# Mutating a minibinder against an acetyltransferase

The target was an acetyltransferase, or one domain of it.

Target sequence: MPELLTPRLRCSPLQLDDWSFFLSLQQDPQVMLYVADPRPQAAIREAFDSRLPPWTPGDEHWLCLVVRDRLTHTPLGLTGYQHHQRDIAEVGFLFAPAAQGRGYGYESLRALCDYAFTTGGVRRLTASVTAGNEASKQLLLKAGFRLEGELRENYWLNGRWHNDWLFGRLRGESDAP

Starting minibinder sequence: LERVFELVKEYLERRGFEVKRIATEEDENYATLYFSAKKGTKILLMKLKYDKEEGEVRLQIER

This is the structural model for those sequences.
Amino acid sequence: MPELLTPRLRCSPLQLDDWSFFLSLQQDPQVMLYVADPRPQAAIREAFDSRLPPWTPGDEHWLCLVVRDRLTHTPLGLTGYQHHQRDIAEVGFLFAPAAQGRGYGYESLRALCDYAFTTGGVRRLTASVTAGNEASKQLLLKAGFRLEGELRENYWLNGRWHNDWLFGRLRGESDAP
Amino acid sequence: LERVFELVKEYLERRGFEVKRIATEEDENYATLYFSAKKGTKILLMKLKYDKEEGEVRLQIER
Repeated sequence: MPELLTPRLRCSPLQLDDWSFFLSLQQDPQVMLYVADPRPQAAIREAFDSRLPPWTPGDEHWLCLVVRDRLTHTPLGLTGYQHHQRDIAEVGFLFAPAAQGRGYGYESLRALCDYAFTTGGVRRLTASVTAGNEASKQLLLKAGFRLEGELRENYWLNGRWHNDWLFGRLRGESDAP
Repeated sequence: LERVFELVKEYLERRGFEVKRIATEEDENYATLYFSAKKGTKILLMKLKYDKEEGEVRLQIER
């Protein structure tokens, strides 16, 4: 199981004790604005359970890491990826409102990508972002992802169809500039 | 809603998935059924949402 260390962060696998933090993010309308409509707690629990260890590179359920402040141990967010076919994996991340705008998303995503491309055996990382989510778009661009397309009316959210922005990054590409 | 779920379940089971009902919700305008499908390490989290006014059922894989 991966544990990722950065200057400010410790990212470690989701554990049973992380349920209340996981639930708090999923039930926060600010956090979920571009992600998903509200879900019953039983559905959130199923998502949580599916992300628990064990996990090994190549497993097709989500690798989910809790992003914590390295000094205070405060949970800040979640980051991870899901393996798809042909060593392509999709990244995802959620951060508590108080943790947003502090560079934690970039710091953790950079470490996750490095792990995925090396130990994880991933050849290509993707991300899908609801159009209008500028914060996630800028985060992905900073992390070396390229905007590869826009799927029109691809995702039903908050009572209407939304476009999706599609991003990709290949193993060997830098996360600069 | 139940009839659509049984069709989706049958389709997934023929492809080797084990299907599990998770929860249902209903209000004045909608009825929603949440379920999962598992095959090996692959887990899909999905919902069927019935729009009572439009008479339509929408299937979506959760993000």

All structures and effects on binding described here were computed, and none was tested by experiment.

## E25L/L45Y/R63V

In the starting binder, the first incumbent, E25 lay against target P40, and L45 against target E46 and A47. The terminal R63 formed a salt bridge with target D164, hydrogen bonds to target R39 and T130, and a contact with target Y155. Replacing all three was predicted to weaken binding greatly. The mutant could not be placed reliably on the target, so the cause was unclear, although valine could not have supplied arginine's charge or reach.

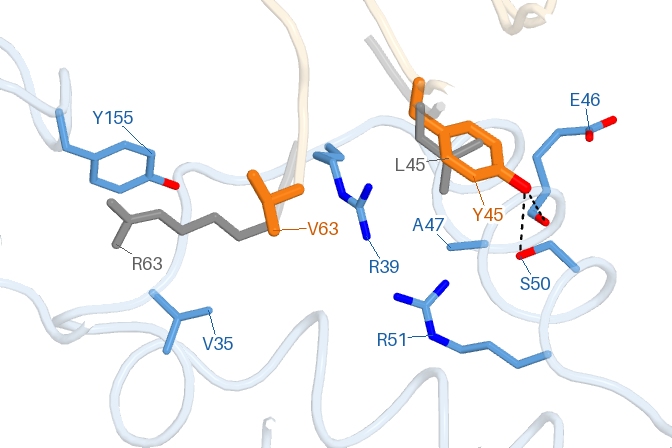
R63V and L45Y near target R39, E46, A47 and Y155, with old side chains gray, new ones orange and target residues blue. Each close-up shows one of several predicted models, with close polar atoms joined by dashes; only those that persist from model to model count as bonds in the text.

## E25M/Y34M/Q60W

Binder E25 and Y34 both touched target P40, and Y34 also met target A43. Q60 rested on target Y155 and hydrogen-bonded to the backbone of target W156. With two methionines and a tryptophan in their places, the mutant ranked far lower. Its modeled arrangement was too uncertain to show which mutation mattered.

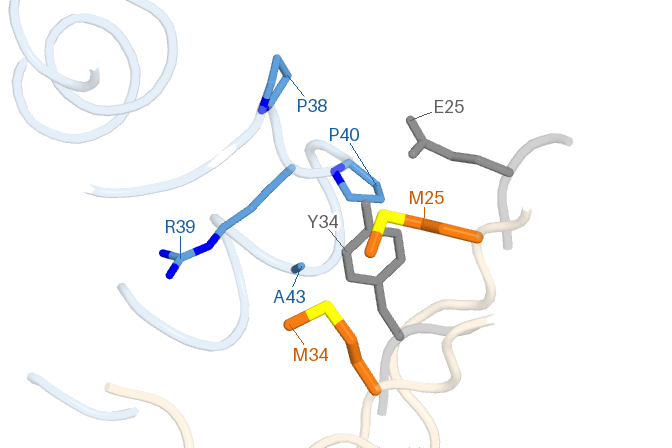
Y34M and E25M beside target P38, R39, P40 and A43.

## E25D/I43L/E62H

This mutant shortened E25 beside target P40, changed I43 against target S50 and H61, and replaced E62, the salt-bridge partner of target R39. It came out far behind in the prediction. D25 made no lasting contact, H62 kept a hydrogen bond to target R39, and L43 touched only target S50. Binder T41 and K42 also lost contacts with the target's D59–H61 loop, whose loosening may have contributed.

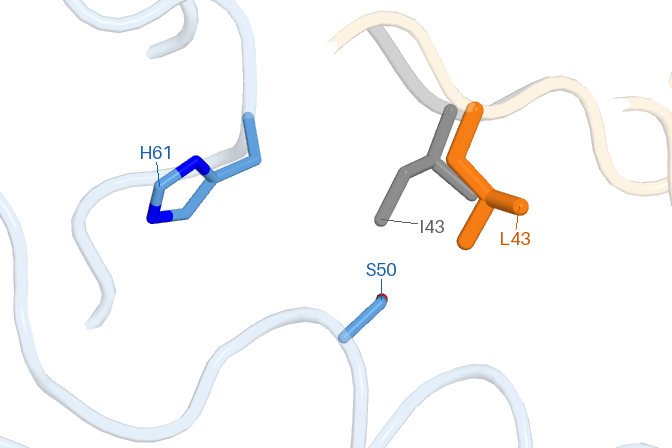
I43L beside target S50 and H61.

## E25D/T41R

The same shortening beside target P40 accompanied a mutation of T41, which had touched target D59 and hydrogen-bonded to the backbone of target E60 and H61. The mutant ranked about level with the incumbent, which was retained. D25 again lacked a steady partner, while R41 hydrogen-bonded to target H61 and the backbone of target L52 and P54. Either both mutations were tolerated or their effects canceled.

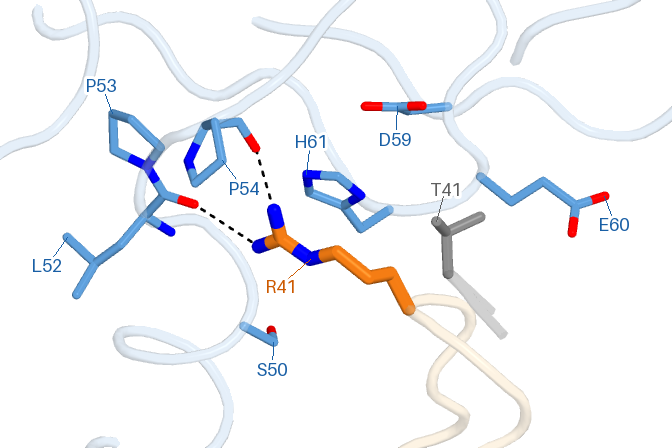
T41R among target L52, P54, D59, E60 and H61.

## E25W/Y34R

Tryptophan and arginine replaced the two binder residues that together covered target P40 and A43. By the score, the result was far inferior. No dependable complex emerged, so a poor fit of bulk or charge against this small nonpolar patch remained only a possibility.

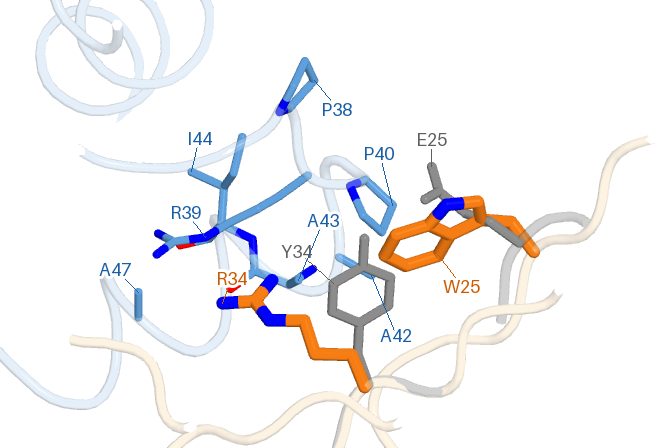
Y34R and E25W near target P40 and A43, with the mutant laid onto the incumbent's pose.

## K42D/L45I/E62L

Before mutation, K42 touched target E60, L45 met target E46 and A47, and E62 paired with target R39. The combination was predicted to impair binding. D42 put a negative charge near target E60, I45 lost target A47, and L62 touched target R39 without a salt bridge. Binder K47 also lost its bridge to target D37. Poorer charge complementarity was a likely cause.

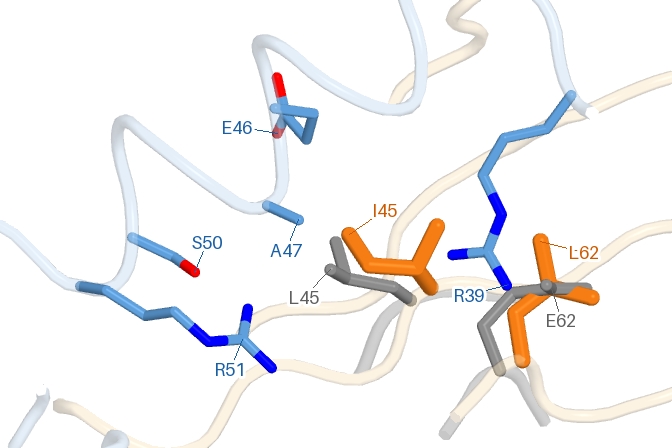
L45I and E62L near target R39, E46 and A47.

## I22V/K49Q

I22, on the binder's first strand, sat against A42, A43 and E46 of a target helix, while K49 on the third strand had no regular partner. This pair was predicted to strengthen binding greatly, and the mutant became the incumbent. V22 kept the same neighbors, and Q49 only grazed target W156. These contacts did not explain so large a gain, and neither mutation could be credited alone.

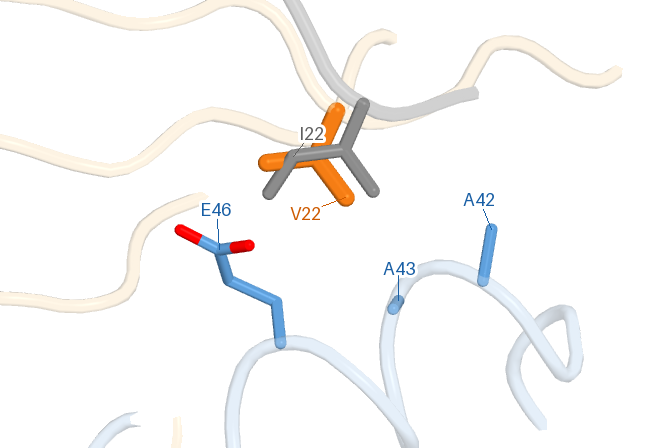
I22V against target A42, A43 and E46.

## T41H/K42R/Q60F

In the new incumbent, T41 and K42 held the target's D59–H61 loop. Q60 touched target Y155 and W156 and hydrogen-bonded to the latter's backbone. The triple mutant ranked far lower. R42 still met target E60, but H41 only brushed the loop, and binder I43 lost target H61. F60 kept just the packing against target W156. The lost hydrogen bonds probably outweighed a new one from binder Q49 to that tryptophan.

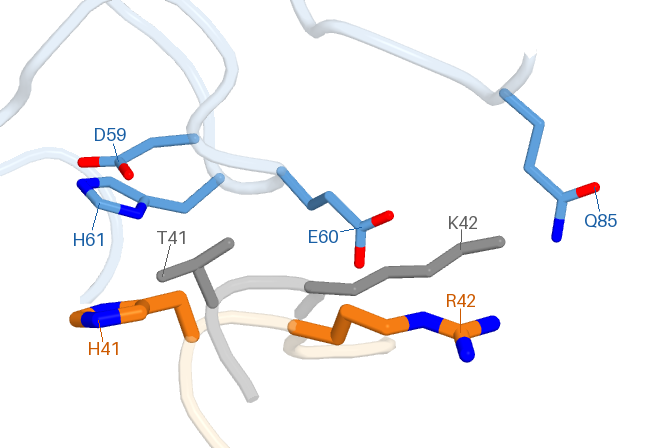
T41H and K42R beside target D59, E60 and H61.

## V22D/I43L

V22 faced target A42, A43 and E46, and I43 spanned target S50 and H61. Exchanging them for aspartate and leucine was predicted to impair binding severely. D22 left the alanines and brought a like charge close to target E46, which lost contacts with binder K20 and S36. L43 again missed target H61. Both repulsion and the shifted branch point of leucine were plausible contributors.

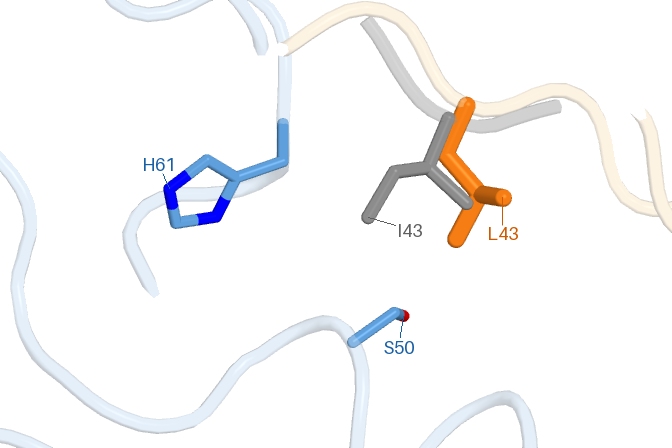
I43L next to target S50 and H61.

## Y30F/Y34F/Q49M

Two binder tyrosines lost their hydroxyls: Y30, which skimmed target W156 and G159, and Y34, which covered target R39, P40 and A43. Q49, at the edge of target W156, became methionine. The mutant was inferior by the score. M49 settled against target W156, but F30 had no steady contact and F34 lost target R39. The hydroxyls may have been useful, although the effect of Q49M could not be separated.

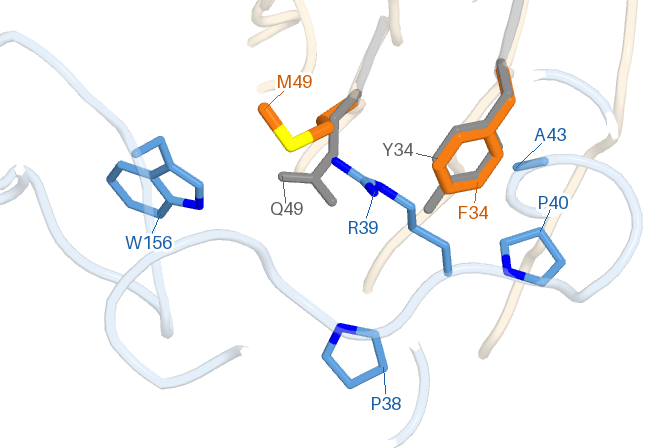
Y34F and Q49M near target R39, P40, A43 and W156.

## R58V/R63F

R58 lay against target W156 and W161, while R63 engaged target T130, Y155 and D164. With both arginines made hydrophobic, the mutant came out behind in the prediction. V58 still touched both tryptophans. F63 met target V35 and made a backbone hydrogen bond to target R39, but gave up the arginine's partners. Loss of the terminal salt bridge and side-chain hydrogen bond seemed the likelier cost.

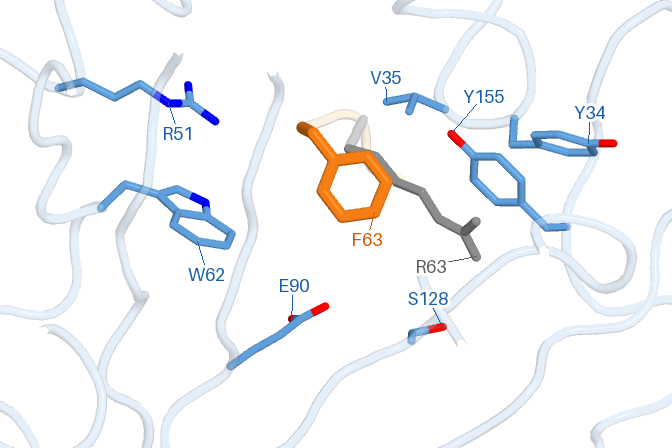
R63F among target V35, E90, S128 and Y155.

## V22K/S36V/K42Y

V22 touched target A42, A43 and E46, S36 hydrogen-bonded to that glutamate, and K42 met target E60. Together, the mutations were predicted to weaken binding sharply. K22 formed a salt bridge with target E46 but left the alanines, and binder K20 lost its own bridge. V36 could not make serine's hydrogen bond. Although Y42 gained a hydrogen bond to target H84, this apparently did not offset the disruption along the helix.

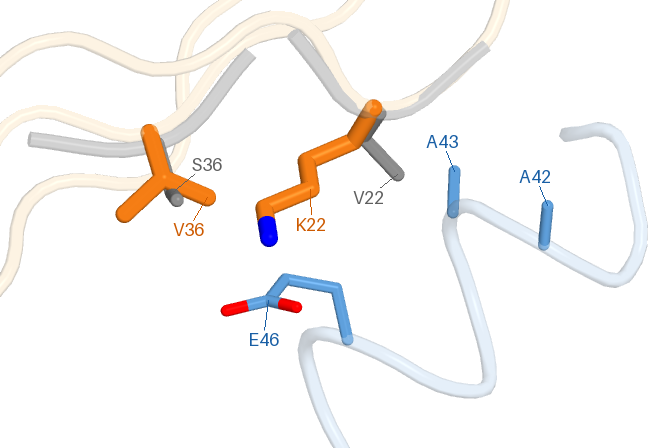
V22K and S36V against target A42, A43 and E46.

## D27N/L45H/I61R

In the incumbent, D27 had no lasting target contact, L45 touched target A47, and I61 grazed target Y155. The mutant ranked higher and became the incumbent, carrying all three mutations forward. N27 remained unengaged. H45 lay against target E46 and hydrogen-bonded to target S50, while R61 made a salt bridge with target E90 and a backbone hydrogen bond to target Y155. These added polar contacts offered a reasonable explanation, though their separate contributions were unknown.

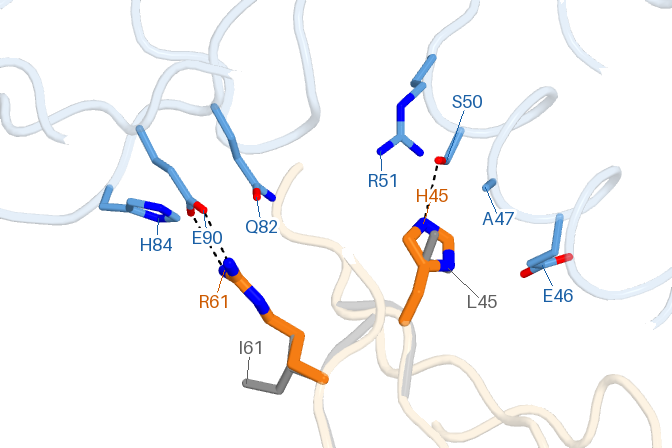
L45H and I61R near target E46, A47, S50 and E90.

## V22I/Y34E

Isoleucine returned to position 22, opposite target A42, A43 and E46, and glutamate replaced Y34 over target R39, P40 and A43. The prediction put this mutant behind. I22 kept the same partners, E34 lost target R39, and binder S36 and H45 lost their contacts with target E46. The larger residue at 22 or the missing ring at 34 may have shifted the sheet against the helix.

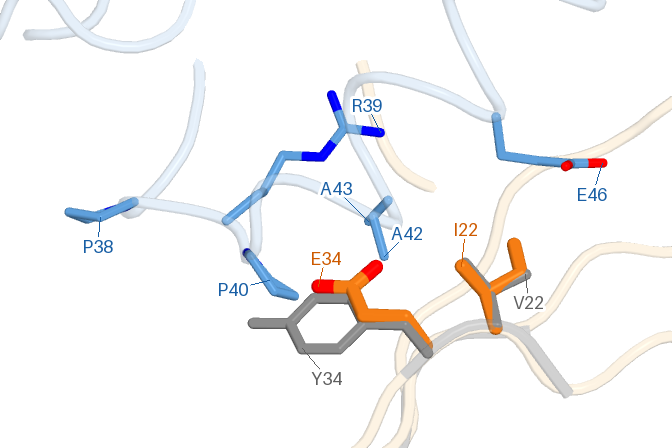
Y34E and V22I beside target R39, P40, A43 and E46.

## Y34L/Q60M/E62R

Binder Y34 covered target R39, P40 and A43, Q60 engaged target Y155 and W156, and E62 paired with target R39. Their replacement gave a design far inferior by the score. No trustworthy binding geometry was found. Repulsion between R62 and target R39 was chemically plausible, but there were no reliable contacts to confirm it.

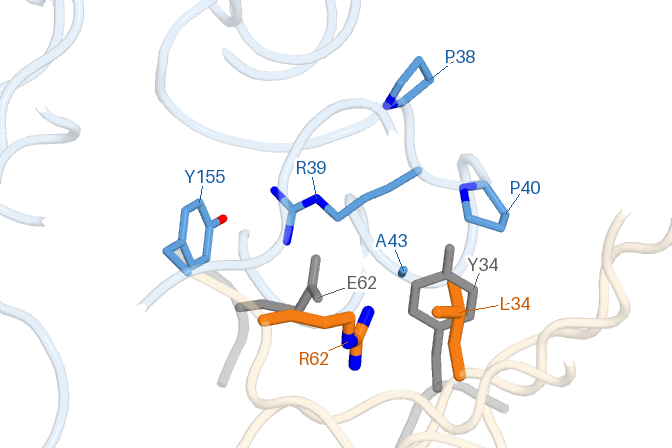
Y34L and E62R near target R39, P40, A43 and Y155.

## L33I/E62D

L33, which had no steady target partner, became isoleucine, and E62, bridged to target R39, was shortened to aspartate. Predicted binding was essentially unchanged, and the incumbent stayed. I33 remained out of contact, D62 preserved the salt bridge, and binder R63 added a backbone hydrogen bond to target R39. At position 62, charge appeared to matter more than length.

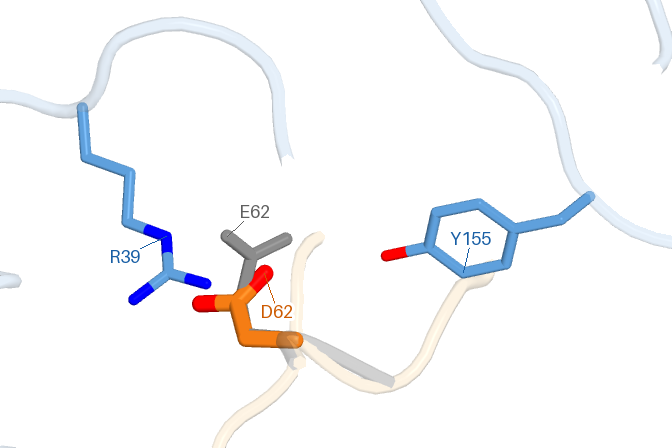
E62D beside target R39 and Y155.

## The final design: I22V/D27N/L45H/K49Q/I61R

The best design combined I22V/K49Q with D27N/L45H/I61R. It ranked far higher than the starting binder, and its interface was modeled with confidence.

Final sequence: LERVFELVKEYLERRGFEVKRVATEENENYATLYFSAKKGTKILHMKLQYDKEEGEVRLQRER

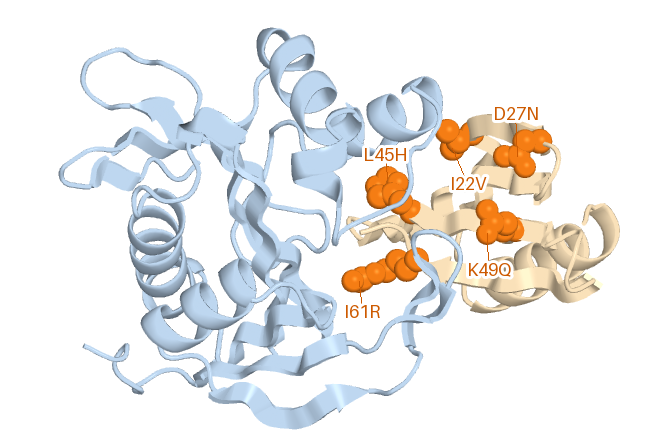
The final complex, with the target pale blue, the binder pale orange and side chains that differ from the start shown as orange spheres.

Along the target helix, the predictions favored a small nonpolar valine at binder position 22 and tyrosine at 34, together covering target P40, A42 and A43. They also favored polar partners for target E46 and S50, supplied by binder K20, S36 and H45. Beside these, binder T41, K42 and I43 held the target's D59–H61 loop, with arginine apparently tolerated at 41.

Elsewhere, the favored designs matched the target's charges: lysine at 47 for target D37, arginines at 61 and 63 for target E90 and D164, and either acidic residue at 62 for target R39. Binder R58 and Q60 covered the target's aromatic Y155, W156 and W161, with glutamine also hydrogen-bonding to the target backbone.

The predictions disfavored mutants that placed acids beside target E46 or E60, removed the acid facing target R39, replaced binder Y34 or I43, or traded hydrogen-bonding side chains at 36, 60 or 63 for hydrophobic ones. Because every mutant carried several mutations, these preferences remained inferences from combinations. Overall, the predictions favored adding polar contacts at lightly engaged positions while keeping the existing salt bridges and hydrogen bonds.